Client: Which surface does the binder cover? The target is a STAS domain-containing protein from Planctomycetaceae, and the binder is a 67-residue minibinder.

Target: MAPTKKPDILTQDGVTIVEFGPTFERISEDSIPAASEALIQAAGGENSKVVIDLSQTQFFGSSFIEALFRGWNKLKTRPDAAFVLCGLTDYCREVLEVTNLNRLWPTYPDRATAINALAKPT

Starting binder: SDDDEEEELIRLLIAFLRLVERFIEIFDDNIDELIEVYEPMPENSDNPRVNRALERVLRKLRRKRNR

Backbone model:
Amino acid sequence: MAPTKKPDILTQDGVTIVEFGPTFERISEDSIPAASEALIQAAGGENSKVVIDLSQTQFFGSSFIEALFRGWNKLKTRPDAAFVLCGLTDYCREVLEVTNLNRLWPTYPDRATAINALAKPT
Amino acid sequence: SDDDEEEELIRLLIAFLRLVERFIEIFDDNIDELIEVYEPMPENSDNPRVNRALERVLRKLRRKRNR
């Protein structure tokens, strides 16, 4: 039962969740192909609402930011699209603030809050 | 330390700005968004390396938008 080297893609309440598990504590260059593939797959999947769960991630760099843009670009042309982050540690939150990209992608404290914000009440 | 973390964050910002400048075609669908994100930032930065990188990327983004 070793942790996978691929992010998990889950569905809950009409929202796609991309979960970066414990093997993504540091998203280094060798992790980018798997991260990018997962983000692209999620953006093209069943749901137009995507939550990116980074609660187990302590570090990422500019290549991961590029991967986020690639996933966002695939998603953002769809009706009612949403691309949000959750669970950011202090460092990862500062990365988004320093790059000013927190103006582009909403962030939430945890997965449950993000899902509730994106799910359509009926 | 706080000084080491701040320097690492500045290096990350510069690396991303240089990536956008060098590989602008990757960001063809983000031209307007990136201009809006980065146009206000020179007023908030005293770092000459950051300001130079911002100036270069904004010039290239604006040229791309005007084509």

Consultant: It covers a mostly helical face, where the target's Ile65, Phe69, Tyr91, Val95 and Val98 offer nonpolar surface among charged residues such as Glu66, Lys76 and Glu94. The binder meets it with two helices and adjoining loops. Every structure and every effect on binding here is computed, not measured.

Client: What does L13M+N30H do to the starting design?

Consultant: It is predicted to bind far more weakly, so the start remains the current lead. The binder's Leu13 lies against the target's Val98 and Thr99, while its Asn30 touches Phe69 and hydrogen-bonds to Asn73. The variant has no reliable placement, and either swap could be responsible.

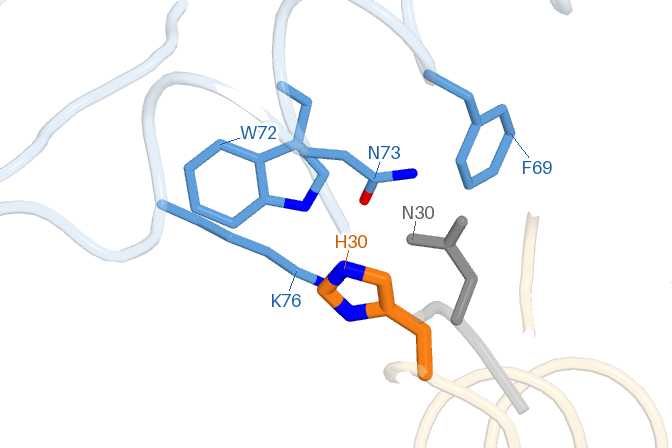
N30H laid onto the earlier design's pose near the target's Phe69, Trp72, Asn73 and Lys76, with the old side chain gray, the new one orange and target residues blue. These views use one predicted model apiece and draw its polar contacts as dashes; a bond that most other predictions lack is treated as absent in the text.

Client: What about L9K?

Consultant: That design comes out behind in the prediction. The binder's Leu9, on the first helix, rests against the target's Tyr91, Glu94, Val95 and Val98. Lysine forms a salt bridge with Glu94 but loses Val95, which suggests that an exposed charge pair does not repay the lost hydrophobic contact.

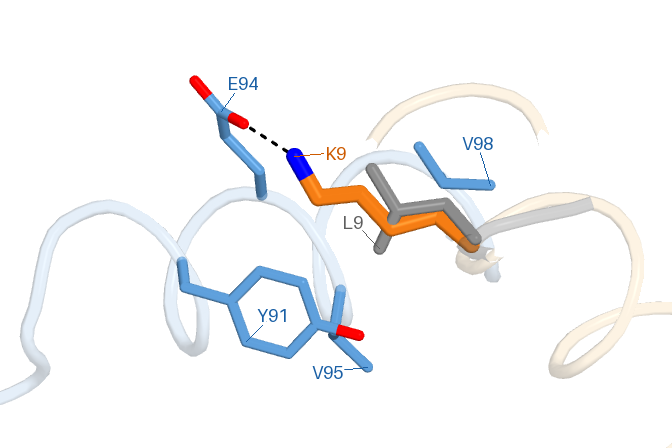
L9K beside the target's Tyr91, Glu94, Val95 and Val98.

Client: And L13I?

Consultant: It is predicted to bind much more weakly and is set aside. The binder's Leu13 contacts the target's Val98 and Thr99, whereas the isoleucine version has no dependable pose. Both residues are equally large and hydrophobic, so shape probably matters: isoleucine branches closer to the backbone and suits helices less well.

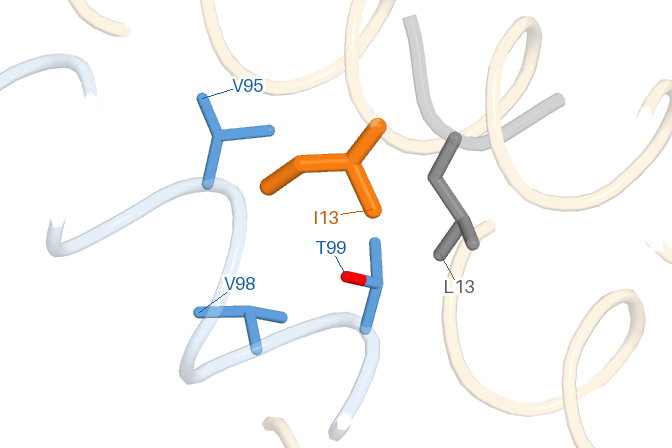
L13I near the target's Val95, Val98 and Thr99.

Client: How does V37W fare?

Consultant: The prediction puts it far behind. The binder's Val37, on the second helix, nestles against the target's Asn100 and hydrogen-bonds to it through the backbone. With tryptophan, the binder's position becomes uncertain, perhaps because the large ring cannot fit where the chains approach so closely.

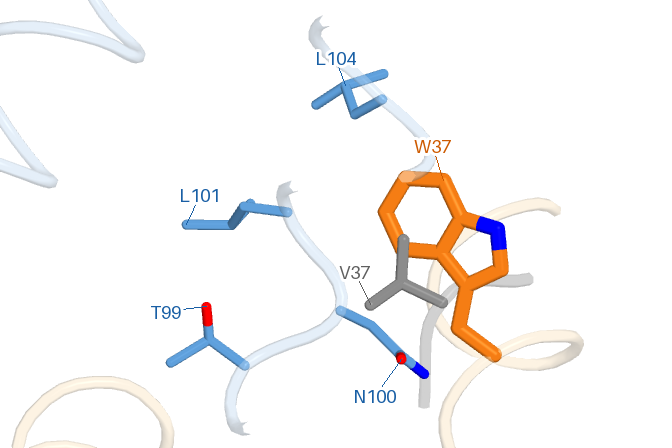
V37W near the target's Thr99, Asn100, Leu101 and Leu104.

Client: What happens with L12V?

Consultant: This design is predicted to bind more tightly and becomes the current lead. The binder's Leu12, on the first helix, touches the target's Gly61 and Val95, while valine keeps close contact only with Gly61. A lost contact does not itself explain a gain, but a smaller side chain may let the helix seat more comfortably.

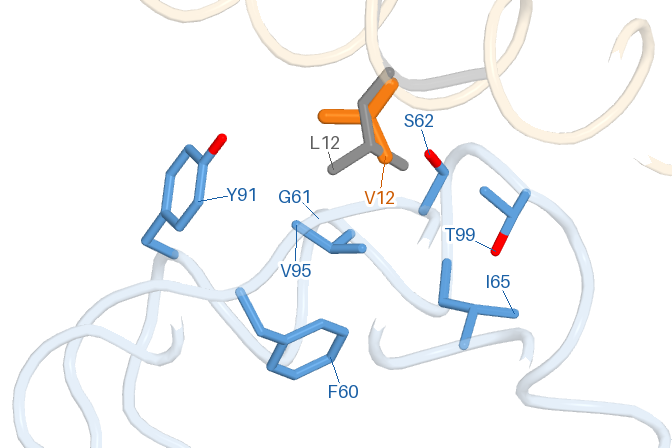
L12V among the target's Gly61, Ser62, Ile65, Tyr91 and Val95.

Client: From that lead, what does V12H+P40E give?

Consultant: It comes out far behind in the prediction, so Val12 and Pro40 stay. The binder's Val12 sits against the target's Gly61, and its Pro40, in a loop, only grazes Arg103. No trustworthy pose emerges for the variant. A larger, polar ring may crowd the site by Gly61, though the swaps are not separated here.

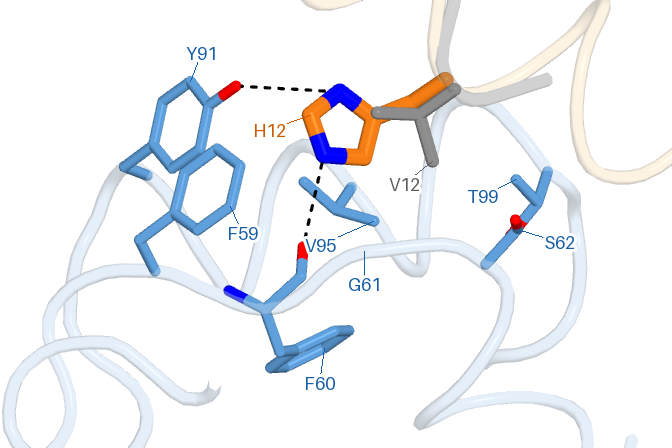
V12H near the target's Phe60, Gly61, Tyr91 and Val95.

Client: And L9I+V12I?

Consultant: The pair is predicted to bind far more weakly and is dropped. The binder's Ile9 meets the same target residues as leucine, and Ile12 keeps Gly61 while reaching Val95 again. The contacts do not explain the loss. Extra bulk at position 12 or altered branching at position 9 might disturb the fit.

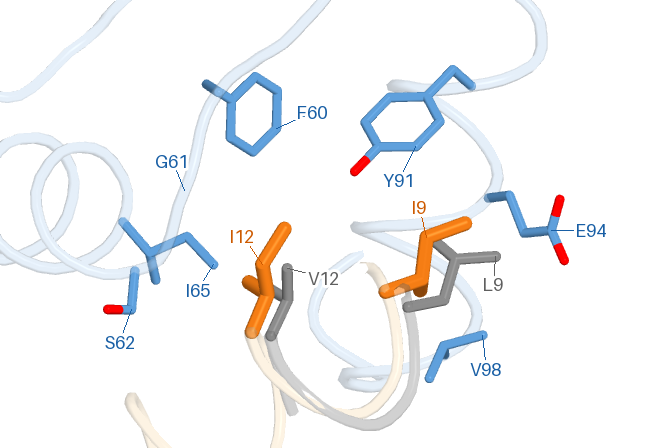
L9I+V12I near the target's Gly61, Ile65, Tyr91, Glu94 and Val98.

Client: What does M41Y do?

Consultant: In the prediction it falls far behind the current lead. The binder's Met41, in the loop after the second helix, leans on the target's Asn100. Tyrosine keeps that contact and adds a hydrogen bond to the backbone of Val98, so the contacts leave the result unexplained. A rigid ring may be harder to accommodate than flexible methionine.

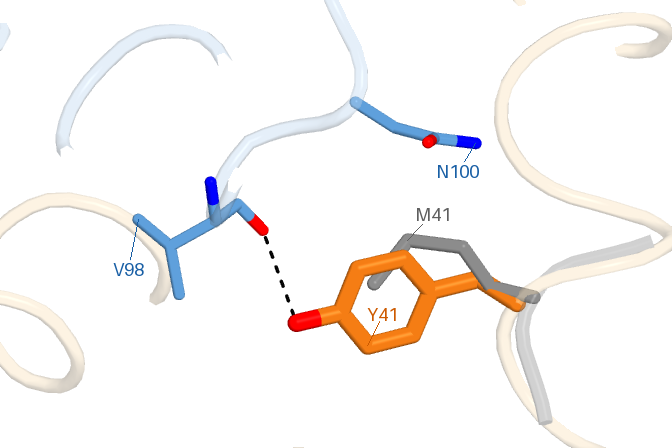
M41Y beside the target's Val98 and Asn100.

Client: How about E8R+F23K?

Consultant: That design comes out ahead in the prediction, and both swaps join the current lead. The binder's Phe23, in a loop, has no lasting target contact, whereas Lys23 forms a salt bridge with the target's Glu66. On the first helix, Glu8 skims the target's Phe59 and Tyr91, and Arg8 skims just Tyr91. The binder's Leu19 also gains contact with Ser62. The salt bridge is a plausible contributor, but neither swap appears alone.

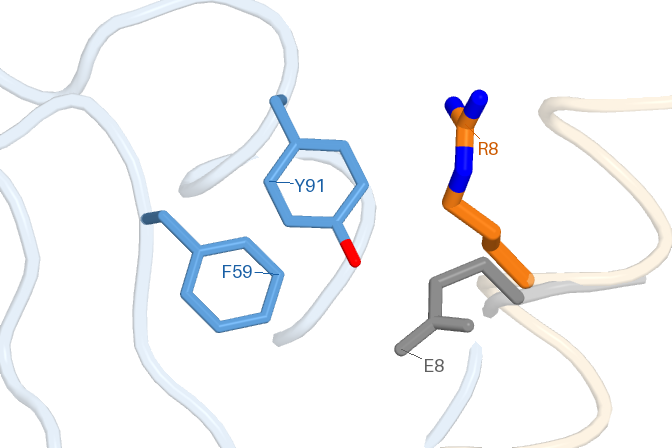
E8R near the target's Phe59 and Tyr91.

Client: What is the result of D29E+E36R?

Consultant: It is predicted to bind more weakly, leaving the lead unchanged. In the binder's middle loop, Glu29 keeps the backbone hydrogen bond that Asp29 makes to the target's Lys76. On the second helix, Arg36 loses the faint contact of Glu36 with the target's Arg103. The binder's Phe16 also loses Ser62 and its Glu33 loses Trp72, so a less favorable charge or a shifted fit could be involved.

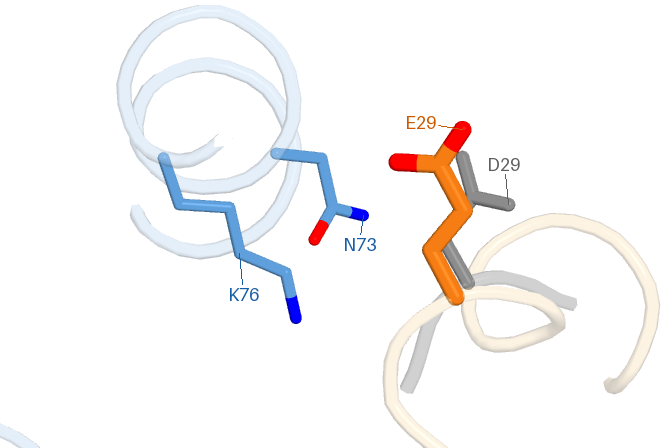
D29E near the target's Asn73 and Lys76.

Client: And L9F+K23R?

Consultant: This one comes out behind in the prediction. The binder's Phe9 touches the same target residues as Leu9. Arg23, however, loses the salt bridge to the target's Glu66 and lies near the positive Arg70. Trading attraction for repulsion could explain the result, although the bulkier Phe9 may contribute.

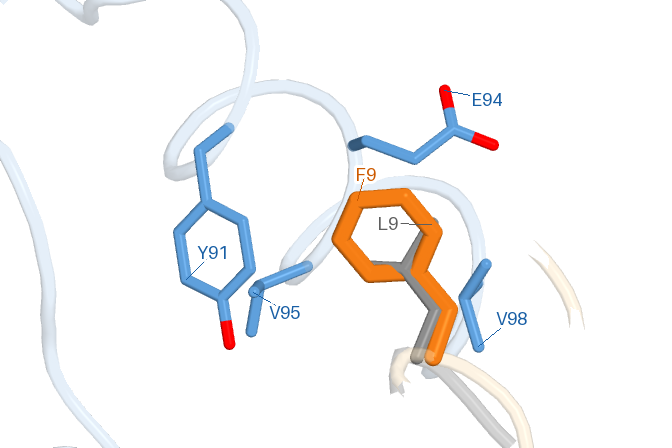
L9F beside the target's Tyr91, Glu94, Val95 and Val98.

Client: What about I26K+L34Y?

Consultant: It is predicted to bind much more weakly and is not kept. The binder's Ile26, in the middle loop, rests on the target's Arg70, and its Leu34, on the second helix, meets Phe69. The variant cannot be placed with confidence. Lysine might be repelled by Arg70, or tyrosine might crowd Phe69.

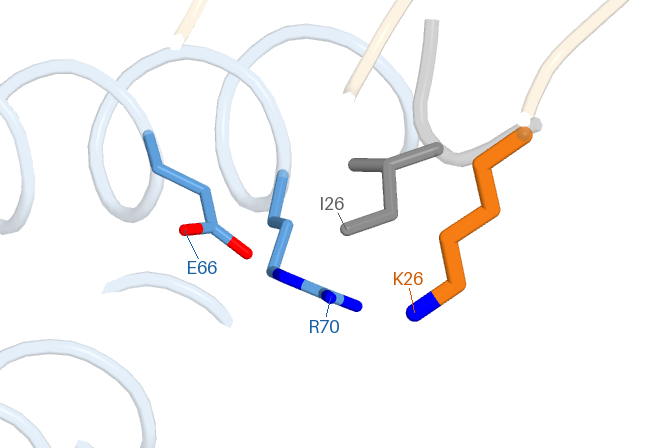
I26K laid onto the earlier design's pose near the target's Glu66 and Arg70.

Client: How does L9F+L13R compare?

Consultant: The prediction leaves it far behind. The binder's Phe9 again keeps the partners of Leu9. In the current lead, Leu13 touches the target's Thr99, but Arg13 touches Val98 instead and finds no salt bridge. The binder's Phe16 shifts from Ser62 to Thr99, and its Glu33 loses Trp72. An unpaired charge on this largely nonpolar patch is a likely cost, though arginine is not isolated.

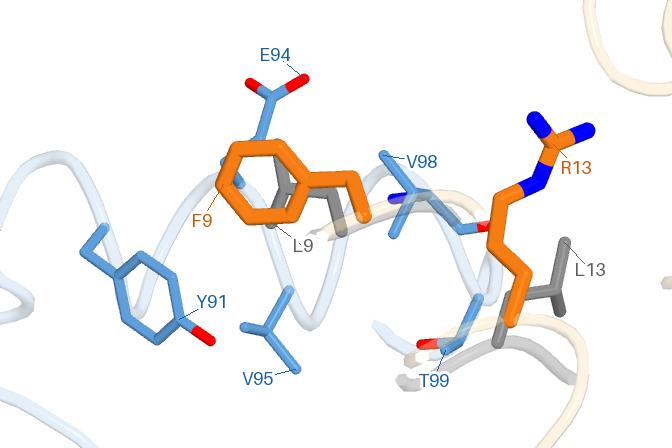
L9F+L13R near the target's Tyr91, Glu94, Val95, Val98 and Thr99.

Client: What does N30F+V37I do?

Consultant: It is predicted to bind more weakly than the current lead. The binder's Phe30 spreads across the target's Phe69, Trp72, Asn73 and Lys76 but gives up the hydrogen bond from Asn30 to Asn73. Ile37 still touches the target's Asn100 and Leu104, yet loses the backbone hydrogen bond to Asn100. The binder's Phe16 and Leu19 also leave Ser62. The added surface apparently does not make up for these losses.

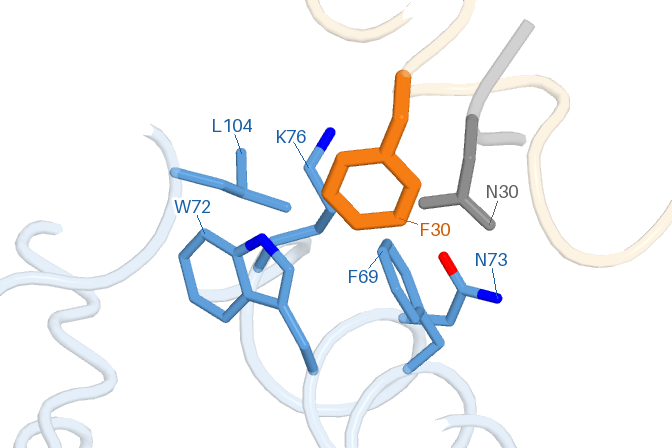
N30F among the target's Phe69, Trp72, Asn73, Lys76 and Leu104.

Client: And A15R+P40R?

Consultant: That pair comes out behind in the prediction. On the binder's first helix, Arg15 only brushes the target's Ser62, as alanine does. Arg40 brings a positive charge near the target's Arg103, which proline merely grazes. Repulsion may contribute, as may losing proline's restraint on the loop.

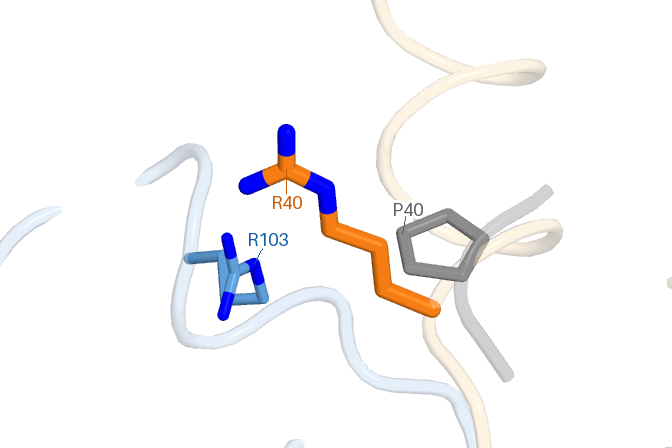
P40R near the target's Arg103.

Client: What happens with L13V+E33N?

Consultant: The design is predicted to bind far more weakly. The binder's Glu33, on the second helix, forms a salt bridge with the target's Lys76 and touches Trp72 and Leu104, while the shorter, neutral Asn33 holds none of these. Val13 contacts the target's Val98 in place of Thr99, and the binder's Asp29 loses its backbone bond to Lys76. Both swaps could hurt, so the lead keeps Leu13 and Glu33.

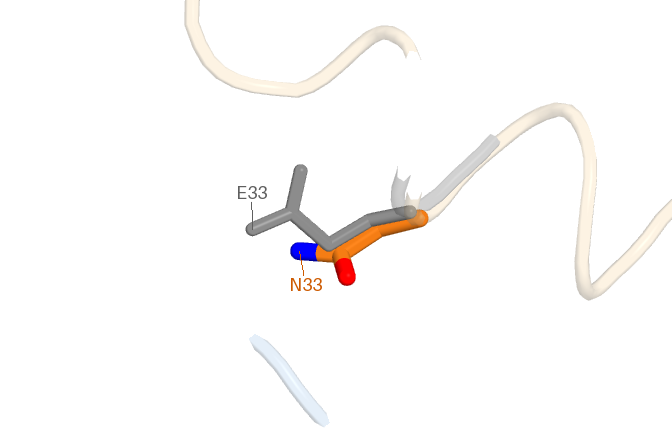
E33N with the old binder laid onto the new pose and no target residue close enough to be drawn.

Client: How does V12Q+F27Y fare?

Consultant: It lands far behind in the prediction. In the current lead, the binder's Val12 lightly touches the target's Ser62, Ile65, Tyr91, Val95 and Thr99. Gln12 hydrogen-bonds to Tyr91 and the backbone of Phe60, while the binder's Tyr27, in the middle loop, meets Phe69 as Phe27 does. Those contacts do not account for the drop. Burying a longer, polar side chain may be costly, but the added hydroxyl at position 27 could matter too.

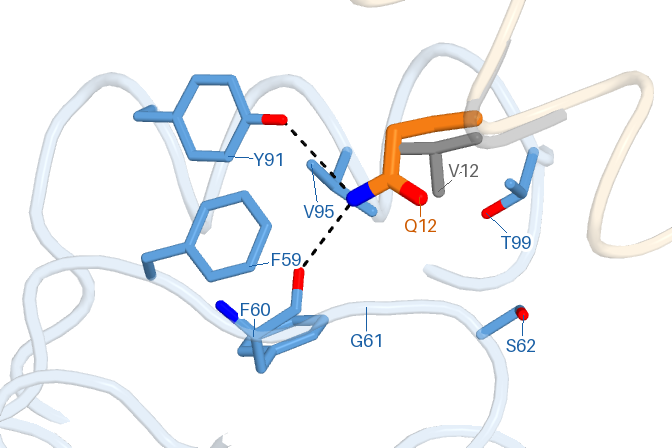
V12Q near the target's Phe60, Gly61, Ser62, Tyr91 and Val95.

Client: What about P40E alone?

Consultant: It is predicted to bind more weakly. The binder's Glu40 turns proline's glancing contact with the target's Arg103 into a salt bridge, while its Leu19 loses Ser62. Designs with either charge at position 40 fall behind, which suggests that proline's shaping of the loop matters more. The milder loss here also hints that His12 adds to the damage in V12H+P40E, although the leads differ.

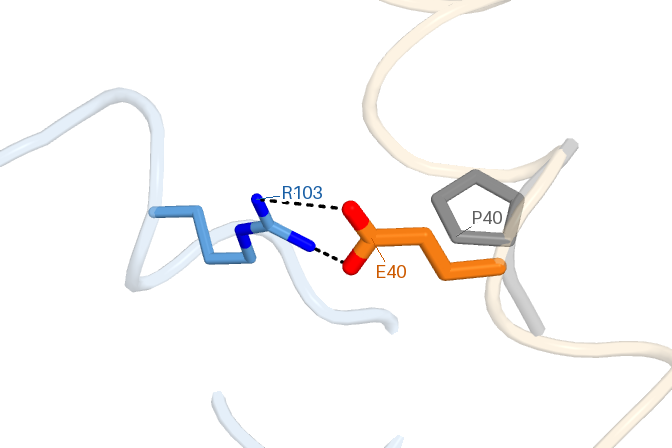
P40E beside the target's Arg103.

Client: And I26A+Y38W?

Consultant: This design is predicted to bind more tightly and becomes the current lead. The binder's Ala26 only skims the target's Arg70, where isoleucine lies against it. On the second helix, Trp38 keeps the hydrogen bond that Tyr38 makes to the backbone of the target's Thr99, but loses the close packing there. The binder's Leu9 also loses Val98. The contacts do not explain the gain, and neither swap can be credited alone.

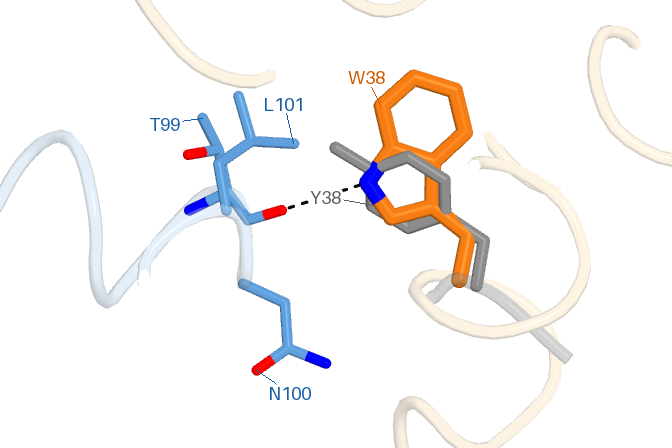
Y38W near the target's Thr99, Asn100 and Leu101.

Client: Which design is best overall?

Consultant: The one carrying E8R+L12V+F23K+I26A+Y38W. It comes out far ahead of the start in the prediction, with a confidently modelled interface.

Final binder: SDDDEEERLIRVLIAFLRLVERKIEAFDDNIDELIEVWEPMPENSDNPRVNRALERVLRKLRRKRNR

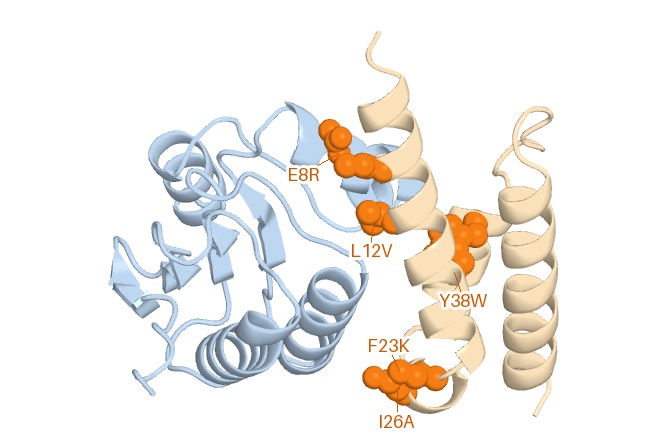
The whole final complex, with the target pale blue, the binder pale orange and side chains that differ from the start as orange spheres.

Client: So what does this target want from a binder?

Consultant: The predictions favor a closely fitted hydrophobic face on the binder's first helix: Leu9 against the target's Tyr91 and Val95, a small Val12 by Gly61, and Leu13 against Val98 and Thr99. The binder's Phe16, Phe27 and Leu34 gather around the target's Phe69, although Phe16 is never swapped and the others change only in pairs.

Around that core, the favored design pairs the binder's Lys23 with the target's Glu66, its Glu33 with Lys76 and its Asn30 with Asn73. A compact Val37 bonds through its backbone to the target's Asn100, Trp38 donates a hydrogen bond to the backbone of Thr99, and Pro40 and Met41 remain in the following loop. Arg8 and Ala26 belong to this design too, though their separate value is unknown.

The predictions argue against lysine at binder position 9, anything larger than valine at 12, replacing Leu13 even with isoleucine, and aromatic rings at 37 or 41. They also suggest caution with positive charges near the target's Arg70 and Arg103. A new salt bridge or hydrogen bond is not enough by itself, since several designs gain one and are still predicted to bind more weakly.